# Side-chain replacements in a nanobody against a Corynebacterium helix-turn-helix protein

The target was a DNA-binding helix-turn-helix protein from Corynebacterium.

Target sequence: MLNIMGSRSRNDVGAFGKIVAEILNDARLNHNVSQLQLQESTGISQSQLSKQLRGIRAINLDELEAICATLSISVKEVLILAEAKLDATRKA

Starting nanobody, numbered sequentially rather than by an antibody scheme: QVQLVESGGGSVQAGGSLRLSCAASGYTSGIVVLGWFRQAPGKEREGVAALLINLGITYYADSVKGRFTVSLDNAKNTVYLQMNSLKPEDTALYYCAAAESYSYDQLDPGDYDYWGQGTQVTVSA

A model of the two together, with the target as the first chain:
């Protein structure tokens, strides 16, 4: 009965996901977009968005795209910045 | 290559305002980060503000938060630094800088590819 344990560890937010969440929240704040406005545009509940943007709950690919579309930013640019930040962290 | 030319420096009394400009020319399409740096006599160059062009994210040194604002006019290829509530400790040579890649700390001068010549800001008590 070990399958449940493996599935839970797969859902933990790793270092990369936490960096992506930080970038998205920084972009949201700089664009003056509330979590309520994100909810209205993306259909993701404000409770879920709060956890996702704090890096506590994982953001799936479709949610990432919806958030980026709302903020008028590129998913590609978010991921490039996230990789640069992750690489620097691993070298430290 | 990218060329950066700063302007708008000068002398002002404490509490005053200045707006610095940095005109960019050359092959600017690859630039992803624009930054403002400053160096006071006897001190190391330090990051002041950065703008991530494609993400619309800005970063500020703690010492200038709420007083300085970085912005970009894409039509003029010009980045601005609006400096309000100036203090004598803001006295420095101010540099514009640009980078073609992201880094961990966008206020780290070591990660920038292109630099302007600098414009002097002097704030008297």
């Amino acid at each position: 009965m070990l399958n449940i344990m493996g599935s839970r560890s797969r859902n933990d937010v790793g270092a990369f996901g936490k960096i992506v969440a930080e970038i998205l929240n920084d972009a949201r704040l700089n664009h003056n977009v509330s979590q309520l406005q994100l909810q209205e545009s993306t259909g993701i509940s404000q409770s879920q968005l709060s956890k996702q943007l704090r890096g506590i709950r994982a953001i799936n690919l479709d949610e990432l795209e919806a958030i980026c579309a709302t903020l008028s930013i590129s998913v590609k640019e978010v991921l490039i910045l996230a990789e640069a930040k992750l690489d620097a962290t691993r070298k430290a | 290559q990218v060329q950066l030319v700063e302007s708008g420096g000068g002398s002002v009394q404490a509490g005053g305002s200045l707006r610095l400009s940095c005109a960019a020319s050359g092959y600017t399409s690859g630039i992803v980060v624009l930054g403002w740096f400053r160096q006071a006599p006897g001190k190391e160059r330090e990051g002041v503000a950065a703008l991530l062009i494609n993400l619309g994210i800005t970063y500020y040194a703690d010492s200038v938060k709420g007083r300085f604002t970085v912005s970009l006019d894409n039509a003029k290829n010009t980045v601005y630094l609006q400096m309000n509530s100036l203090k004598p400790e803001d006295t420095a040579l101010y540099y514009c800088a640009a980078a073609e890649s992201y880094s961990y700390d966008q206020l780290d001068p070591g990660d920038y590819d292109y630099w302007g010549q600098g414009t002097q800001v002097t704030v008297s008590a």

All structures and binding outcomes described here were computed predictions, and none was measured in an experiment.

## L55→R

The first variant put arginine in place of L55, a leucine in the binder's CDR2 loop that nestled against target residues I73, E77, V78 and L81. Predicted binding was far weaker, and the starting design remained the current lead. No reliable arrangement of the complex emerged. A long, charged side chain was probably ill suited to this largely hydrophobic patch, even with the acidic E77 nearby.

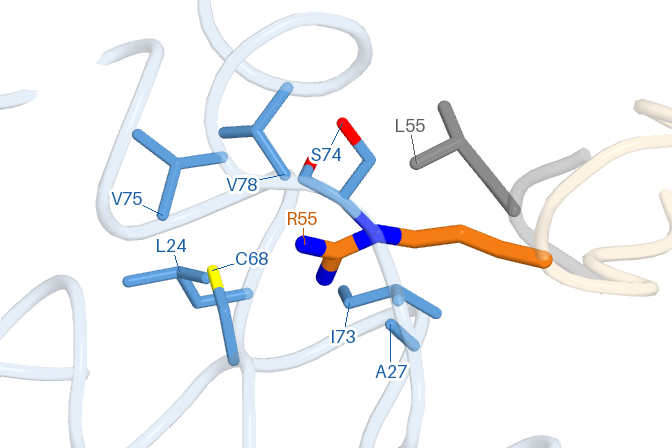
L55→R laid onto the earlier design's pose near target A27, I73 and V78, with the old side chain gray, the new one orange and target residues blue. In every panel, a dashed line is a polar contact in that particular model; the description keeps to bonds found in a majority of the models.

## Y102→K

In CDR3, the binder's Y102 hydrogen-bonded to target E77 and rested against I80 and L81. Replacing it with lysine made predicted binding much weaker. The nanobody could not be placed with confidence. Lysine could in principle pair with glutamate, but its flexible chain was presumably a poor substitute for a broad ring carrying a hydroxyl in a fixed position.

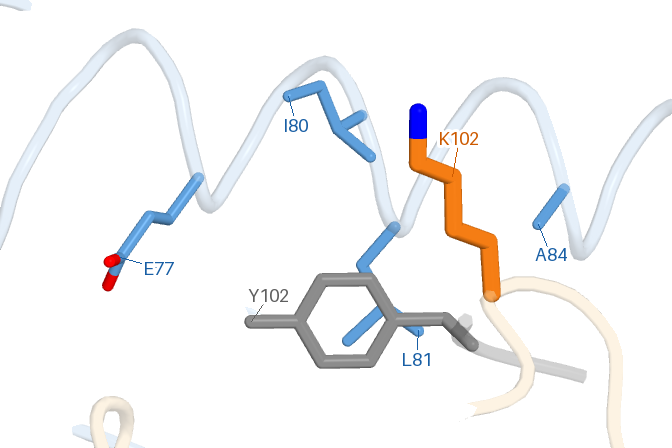
Y102→K beside target E77, I80, L81 and A84.

## I57→R

Arginine was next introduced at the binder's I57, which lay against D26 and A27 on a target helix. The result was far weaker predicted binding, with no dependable model of the complex. Although D26 offered an opposite charge, the site may have needed a compact hydrocarbon that could sit close to the helix.

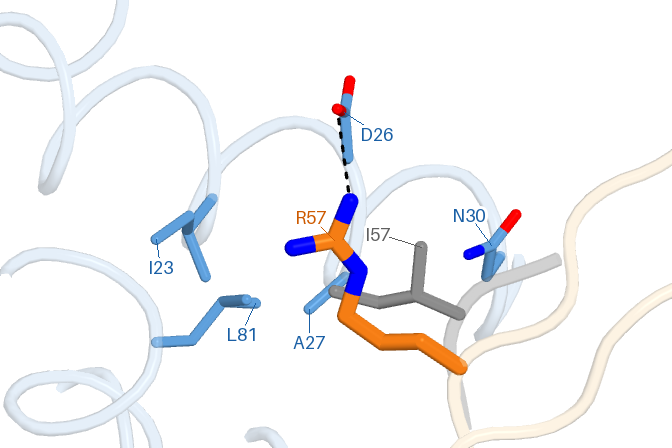
I57→R with target I23, D26, A27, N30 and L81.

## T58→A

The binder's T58, in CDR2, hydrogen-bonded to target N30 through both its backbone and its side chain. With alanine there, predicted binding was stronger, and this variant became the current lead. A58 kept the backbone bond to N30, so the threonine hydroxyl appeared dispensable. The contacts at this position did not explain why removing it helped.

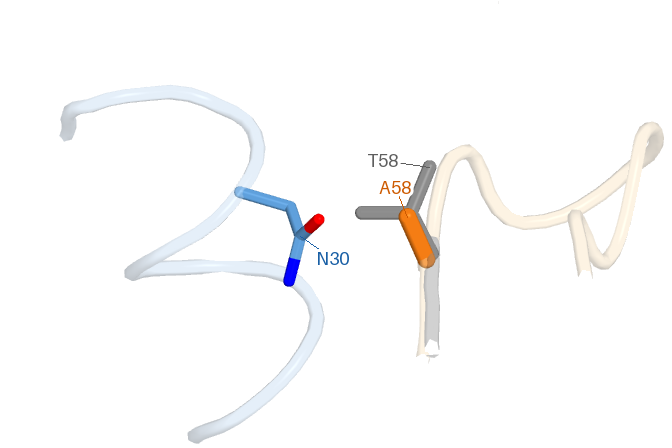
T58→A next to target N30.

## L52→Y

On the lead carrying A58, tyrosine replaced L52, a CDR2 residue that touched target L81. Predicted binding weakened, and the replacement was dropped. Y52 still met L81, but the backbone hydrogen bond from binder Y104 to target K85 disappeared. That change in another loop suggested that the larger ring had disturbed the surrounding fit.

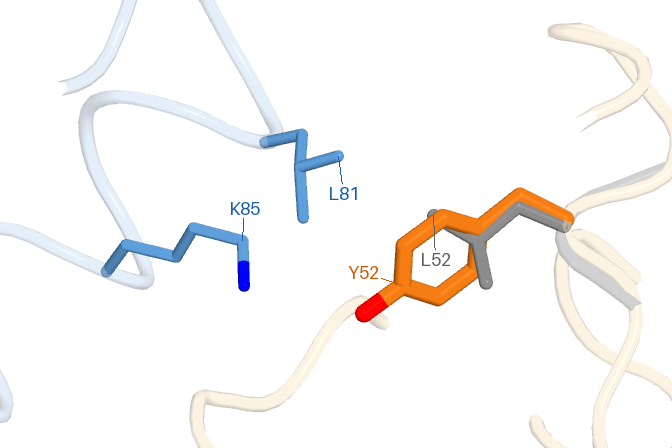
L52→Y with target L81 and K85.

## L52→A

The same binder leucine was then shortened to alanine, removing most of the side chain that reached target L81. Predicted binding was about the same, and the current lead kept L52. A52 made no consistent contact with the target, and a hydrogen bond between binder Y59 and target D26 was also lost. Position 52 seemed to contribute little and to tolerate lost bulk better than added bulk.

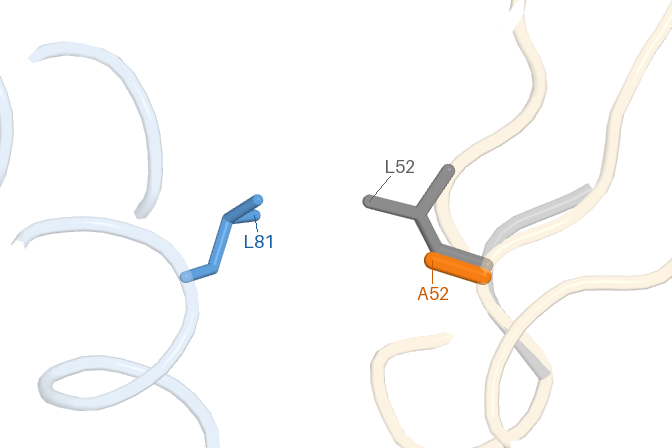
L52→A beside target L81.

## I57→L

Leucine, an isomer of isoleucine, replaced the binder's I57 where it met target D26 and A27. This variant had weaker predicted binding than the current lead. L57 still touched both residues and also reached N30, so wider contact did not mean a better fit. Moving the branch point one carbon away from the backbone may have spoiled the match to the helix surface.

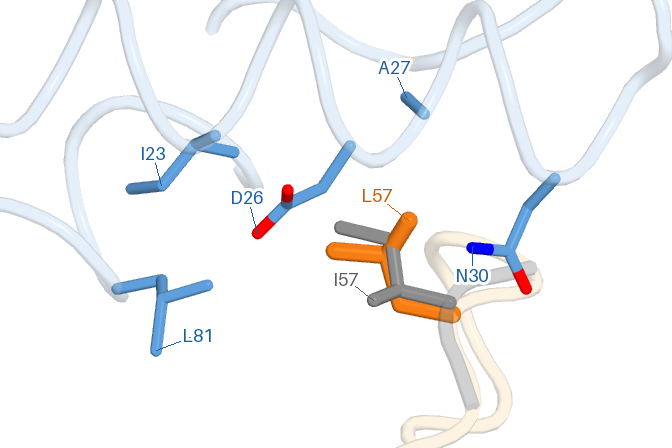
I57→L among target I23, D26, A27, N30 and L81.

## L55→W

The binder's L55, seated among target I73, E77, V78 and L81, was exchanged for tryptophan. Predicted binding became much weaker, and the modelled complex was too uncertain to assign contacts. Tryptophan is largely nonpolar, but its rigid double ring was probably too large for the space that leucine occupied.

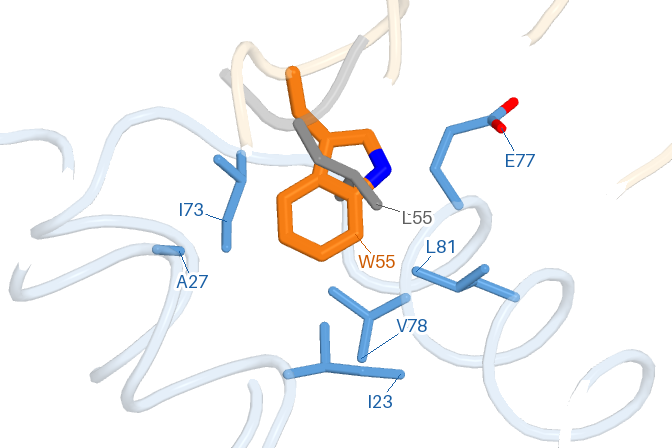
L55→W with target I23, A27, I73, E77, V78 and L81.

## L55→T

Threonine offered a smaller, more polar side chain where the binder's L55 contacted target I73, E77, V78 and L81. The variant was predicted to bind far more weakly and had no trustworthy docking arrangement. Threonine probably reached less deeply into the patch while bringing a hydroxyl into mostly nonpolar surroundings.

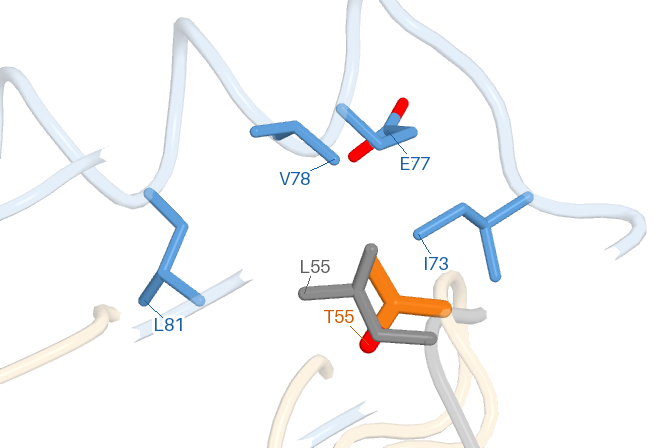
L55→T facing target I73, E77, V78 and L81.

## Y104→F

The CDR3 residue Y104 lay along target K85, A88 and T89 and made a backbone hydrogen bond to K85. Its replacement by phenylalanine left predicted binding essentially unchanged, and the current lead stayed as it was. F104 preserved all of those contacts. The tyrosine hydroxyl appeared to add nothing, consistent with a hydrogen bond that ran through the backbone.

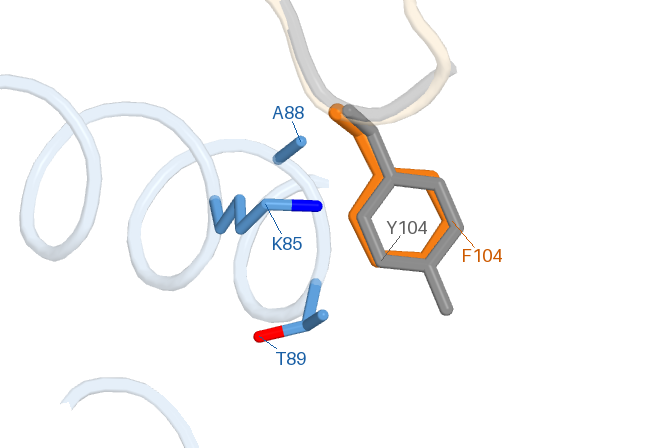
Y104→F alongside target K85, A88 and T89.

## L55→I

Isoleucine changed the branching, but not the size, of the binder's L55 at its contact with target I73, E77, V78 and L81. Weaker predicted binding followed. I55 retained E77 and L81 but lost I73 and V78, while binder I57 gained a contact with target I23. Leucine's forked tip apparently reached a part of the patch that isoleucine could not fill.

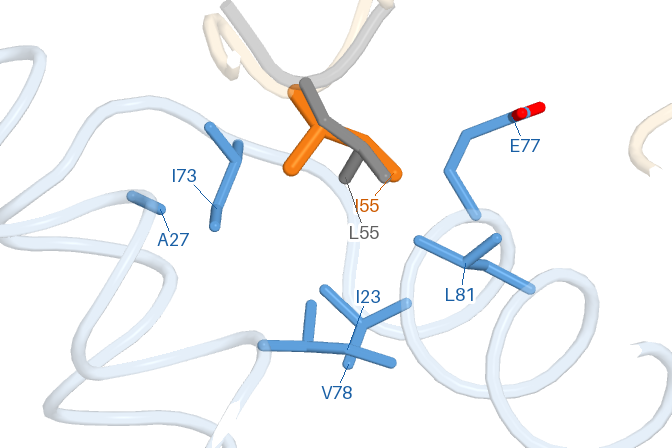
L55→I with target I23, A27, I73, E77, V78 and L81.

## Y102→F

Phenylalanine removed only the hydroxyl of the binder's Y102, the residue that hydrogen-bonded to target E77 and covered I80 and L81. Predicted binding was weaker. The ring stayed against I80 and L81, but the bond to E77 was gone, as were those from binder Y59 to target D26 and from the binder's Y104 backbone to target K85. This hydroxyl probably helped to hold the nanobody in register on the target.

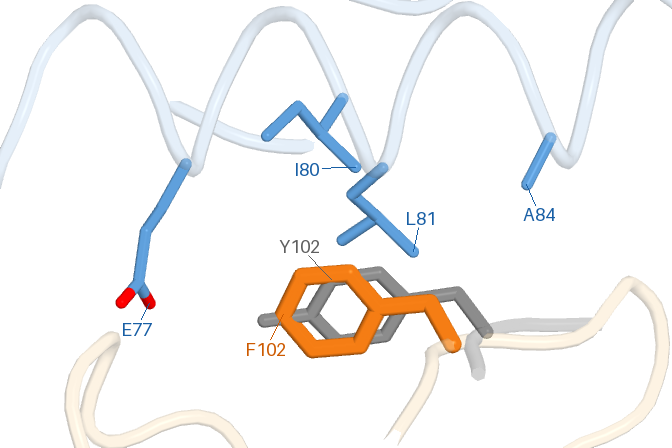
Y102→F near target E77, I80, L81 and A84.

## I57→P

Proline took the place of the binder's I57 opposite target D26 and A27. This replacement greatly weakened predicted binding and left the nanobody without a well-defined position. Proline restricts the backbone and lacks an amide hydrogen, so it may have distorted CDR2 as well as removing the isoleucine surface.

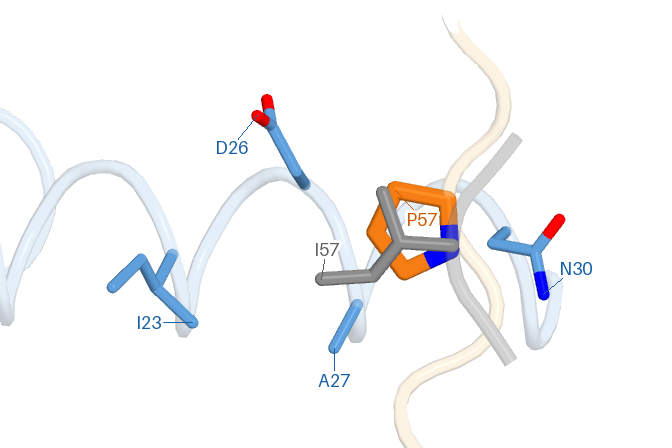
I57→P beside target I23, D26, A27 and N30.

## L55→F

Another variant placed phenylalanine at the binder's L55, within the patch formed by target I73, E77, V78 and L81. Predicted binding was far weaker than for the current lead. F55 touched all the same residues and added target I23. However, the backbone hydrogen bonds of binder A58 and Y104 to target N30 and K85 were lost, along with the bond from binder Y59 to target D26. The ring seemed to fit only at the expense of the surrounding interface.

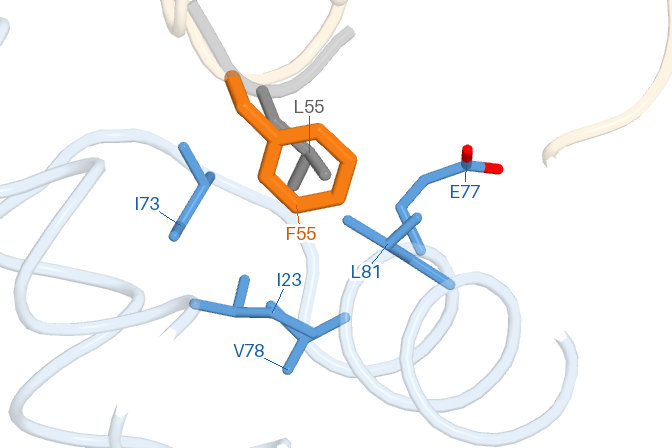
L55→F among target I23, I73, E77, V78 and L81.

## Y102→I

The binder's Y102, bonded to target E77 and lying over I80 and L81, was changed to isoleucine. Predicted binding weakened sharply, and the nanobody shifted on the target. I102 touched E77 and I80, without the hydrogen bond or the L81 contact.

In CDR2, N54 and L55 lost contact with target E77, and L55 also left V78. New backbone hydrogen bonds joined binder N54 to target H31, and binder L55 and G56 to target N30, but did not compensate. A short aliphatic side chain apparently could not anchor the binder as tyrosine had.

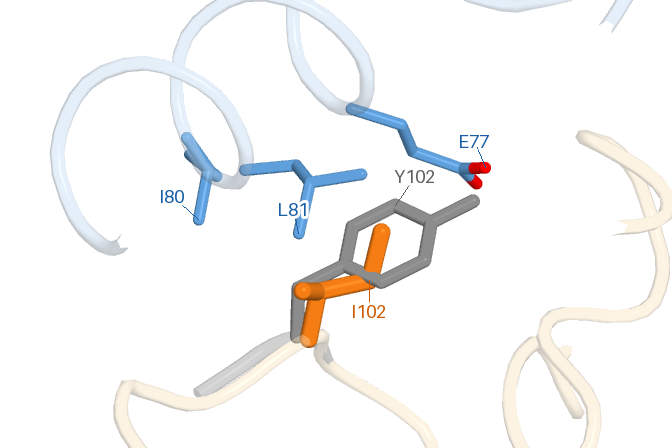
Y102→I with the old binder laid onto the new pose, near target E77, I80 and L81.

## N54→K

Lysine replaced N54, a CDR2 asparagine that rested against target E77. Predicted binding grew stronger, and the variant, now carrying K54 and A58, became the current lead. K54 also lay against E77. A positive charge near the glutamate plausibly added electrostatic attraction, although no salt bridge was identified in the model.

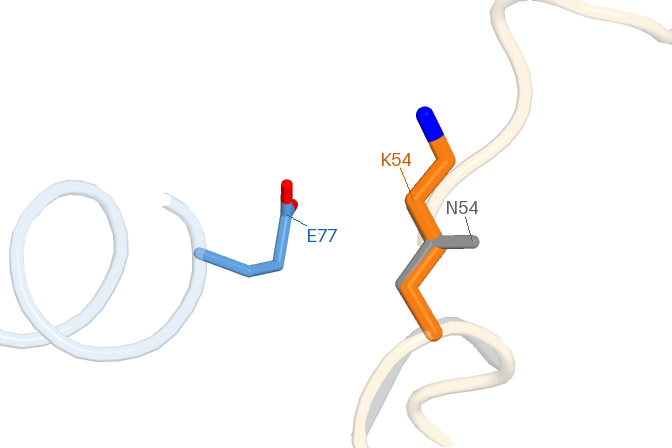
N54→K next to target E77.

## Y104→G

Glycine removed the entire side chain of the binder's Y104, which contacted target K85, A88 and T89 and bonded to K85 through the backbone. The variant showed stronger predicted binding, so G104 joined K54 and A58 in the current lead. G104 only grazed target A84, K85 and A88, and the backbone bond was absent. Binder Y59 also stopped pressing against target D26, though their hydrogen bond remained.

These losses did not explain the gain. One possibility was that a small, flexible residue let CDR3 settle with less strain.

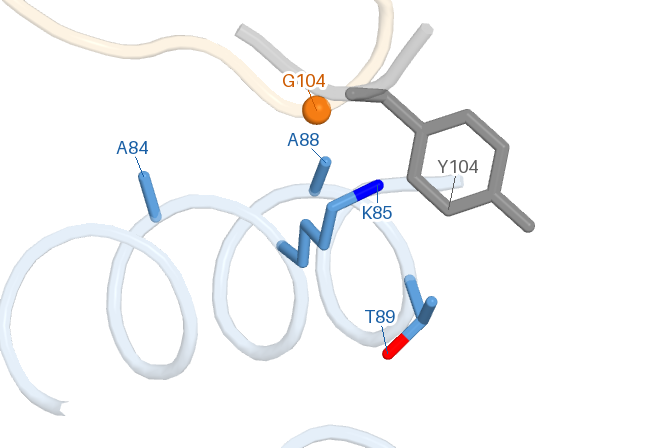
Y104→G with target A84, K85, A88 and T89.

## G56→L

The binder's G56, in CDR2, only brushed target N30 and H31. Giving it a leucine side chain weakened predicted binding, and glycine was retained. L56 rested on H31, and the neighboring binder L55 gained a backbone hydrogen bond to H31 but lost contact with target V78. The added bulk may have drawn L55 partly out of its hydrophobic seat.

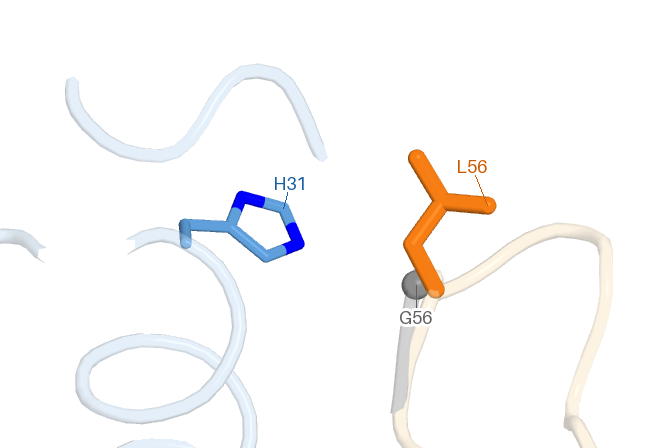
G56→L beside target H31.

## I57→V

Valine shortened the binder's I57 by one carbon at its contact with target D26 and A27. Predicted binding was far weaker, and the current lead kept isoleucine. V57 touched the same residues, so the contacts did not account for so large an effect. Together with the leucine result, this suggested that both the length and the branching of isoleucine mattered.

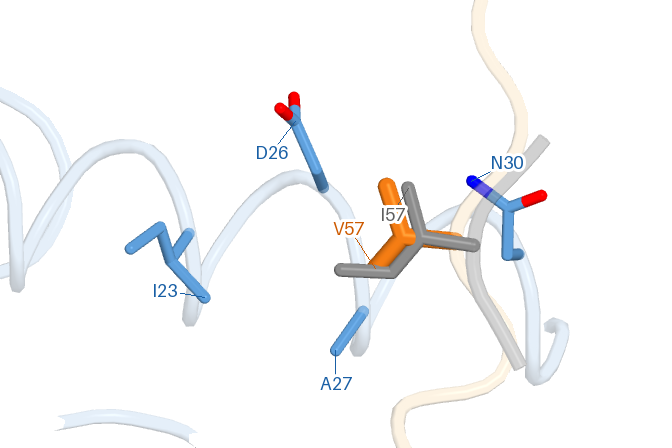
I57→V near target I23, D26, A27 and N30.

## N54→K, T58→A and Y104→G together

The best design carried these three replacements. Its predicted binding was far stronger than that of the starting nanobody, and its interface was modelled with confidence.

Final sequence: QVQLVESGGGSVQAGGSLRLSCAASGYTSGIVVLGWFRQAPGKEREGVAALLIKLGIAYYADSVKGRFTVSLDNAKNTVYLQMNSLKPEDTALYYCAAAESYSGDQLDPGDYDYWGQGTQVTVSA

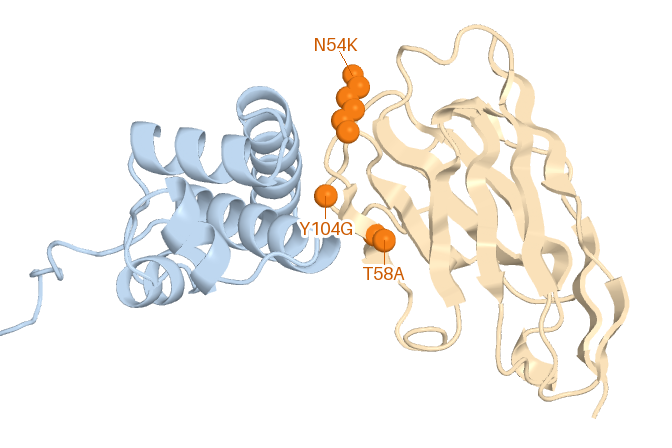
The whole final complex, with the target pale blue, the binder pale orange and the changes N54→K, T58→A and Y104→G as orange spheres.

The predictions favored an interface carried by binder L55, I57 and Y102, where every replacement tried weakened predicted binding. Position 55 needed leucine against target I73, E77, V78 and L81, and charged, polar, aromatic and differently branched alternatives all fared worse. Position 57 needed isoleucine against target D26 and A27, where even leucine and valine fell short. Position 102 needed tyrosine, with its ring on target I80 and L81 and its hydroxyl bonded to E77.

Around this core, the predictions favored lysine at binder position 54 near target E77, alanine at 58 with its backbone bonded to target N30, and glycine over an aromatic ring at 104. Binder Y59 bonded to target D26 in the final model but was never itself varied. The changes to avoid were added bulk at binder positions 52 and 56, arginine or lysine in the core, proline at 57, and seemingly conservative swaps at 55, 57 or 102. Preserving the fit of those three side chains counted for more in the predictions than adding new contacts.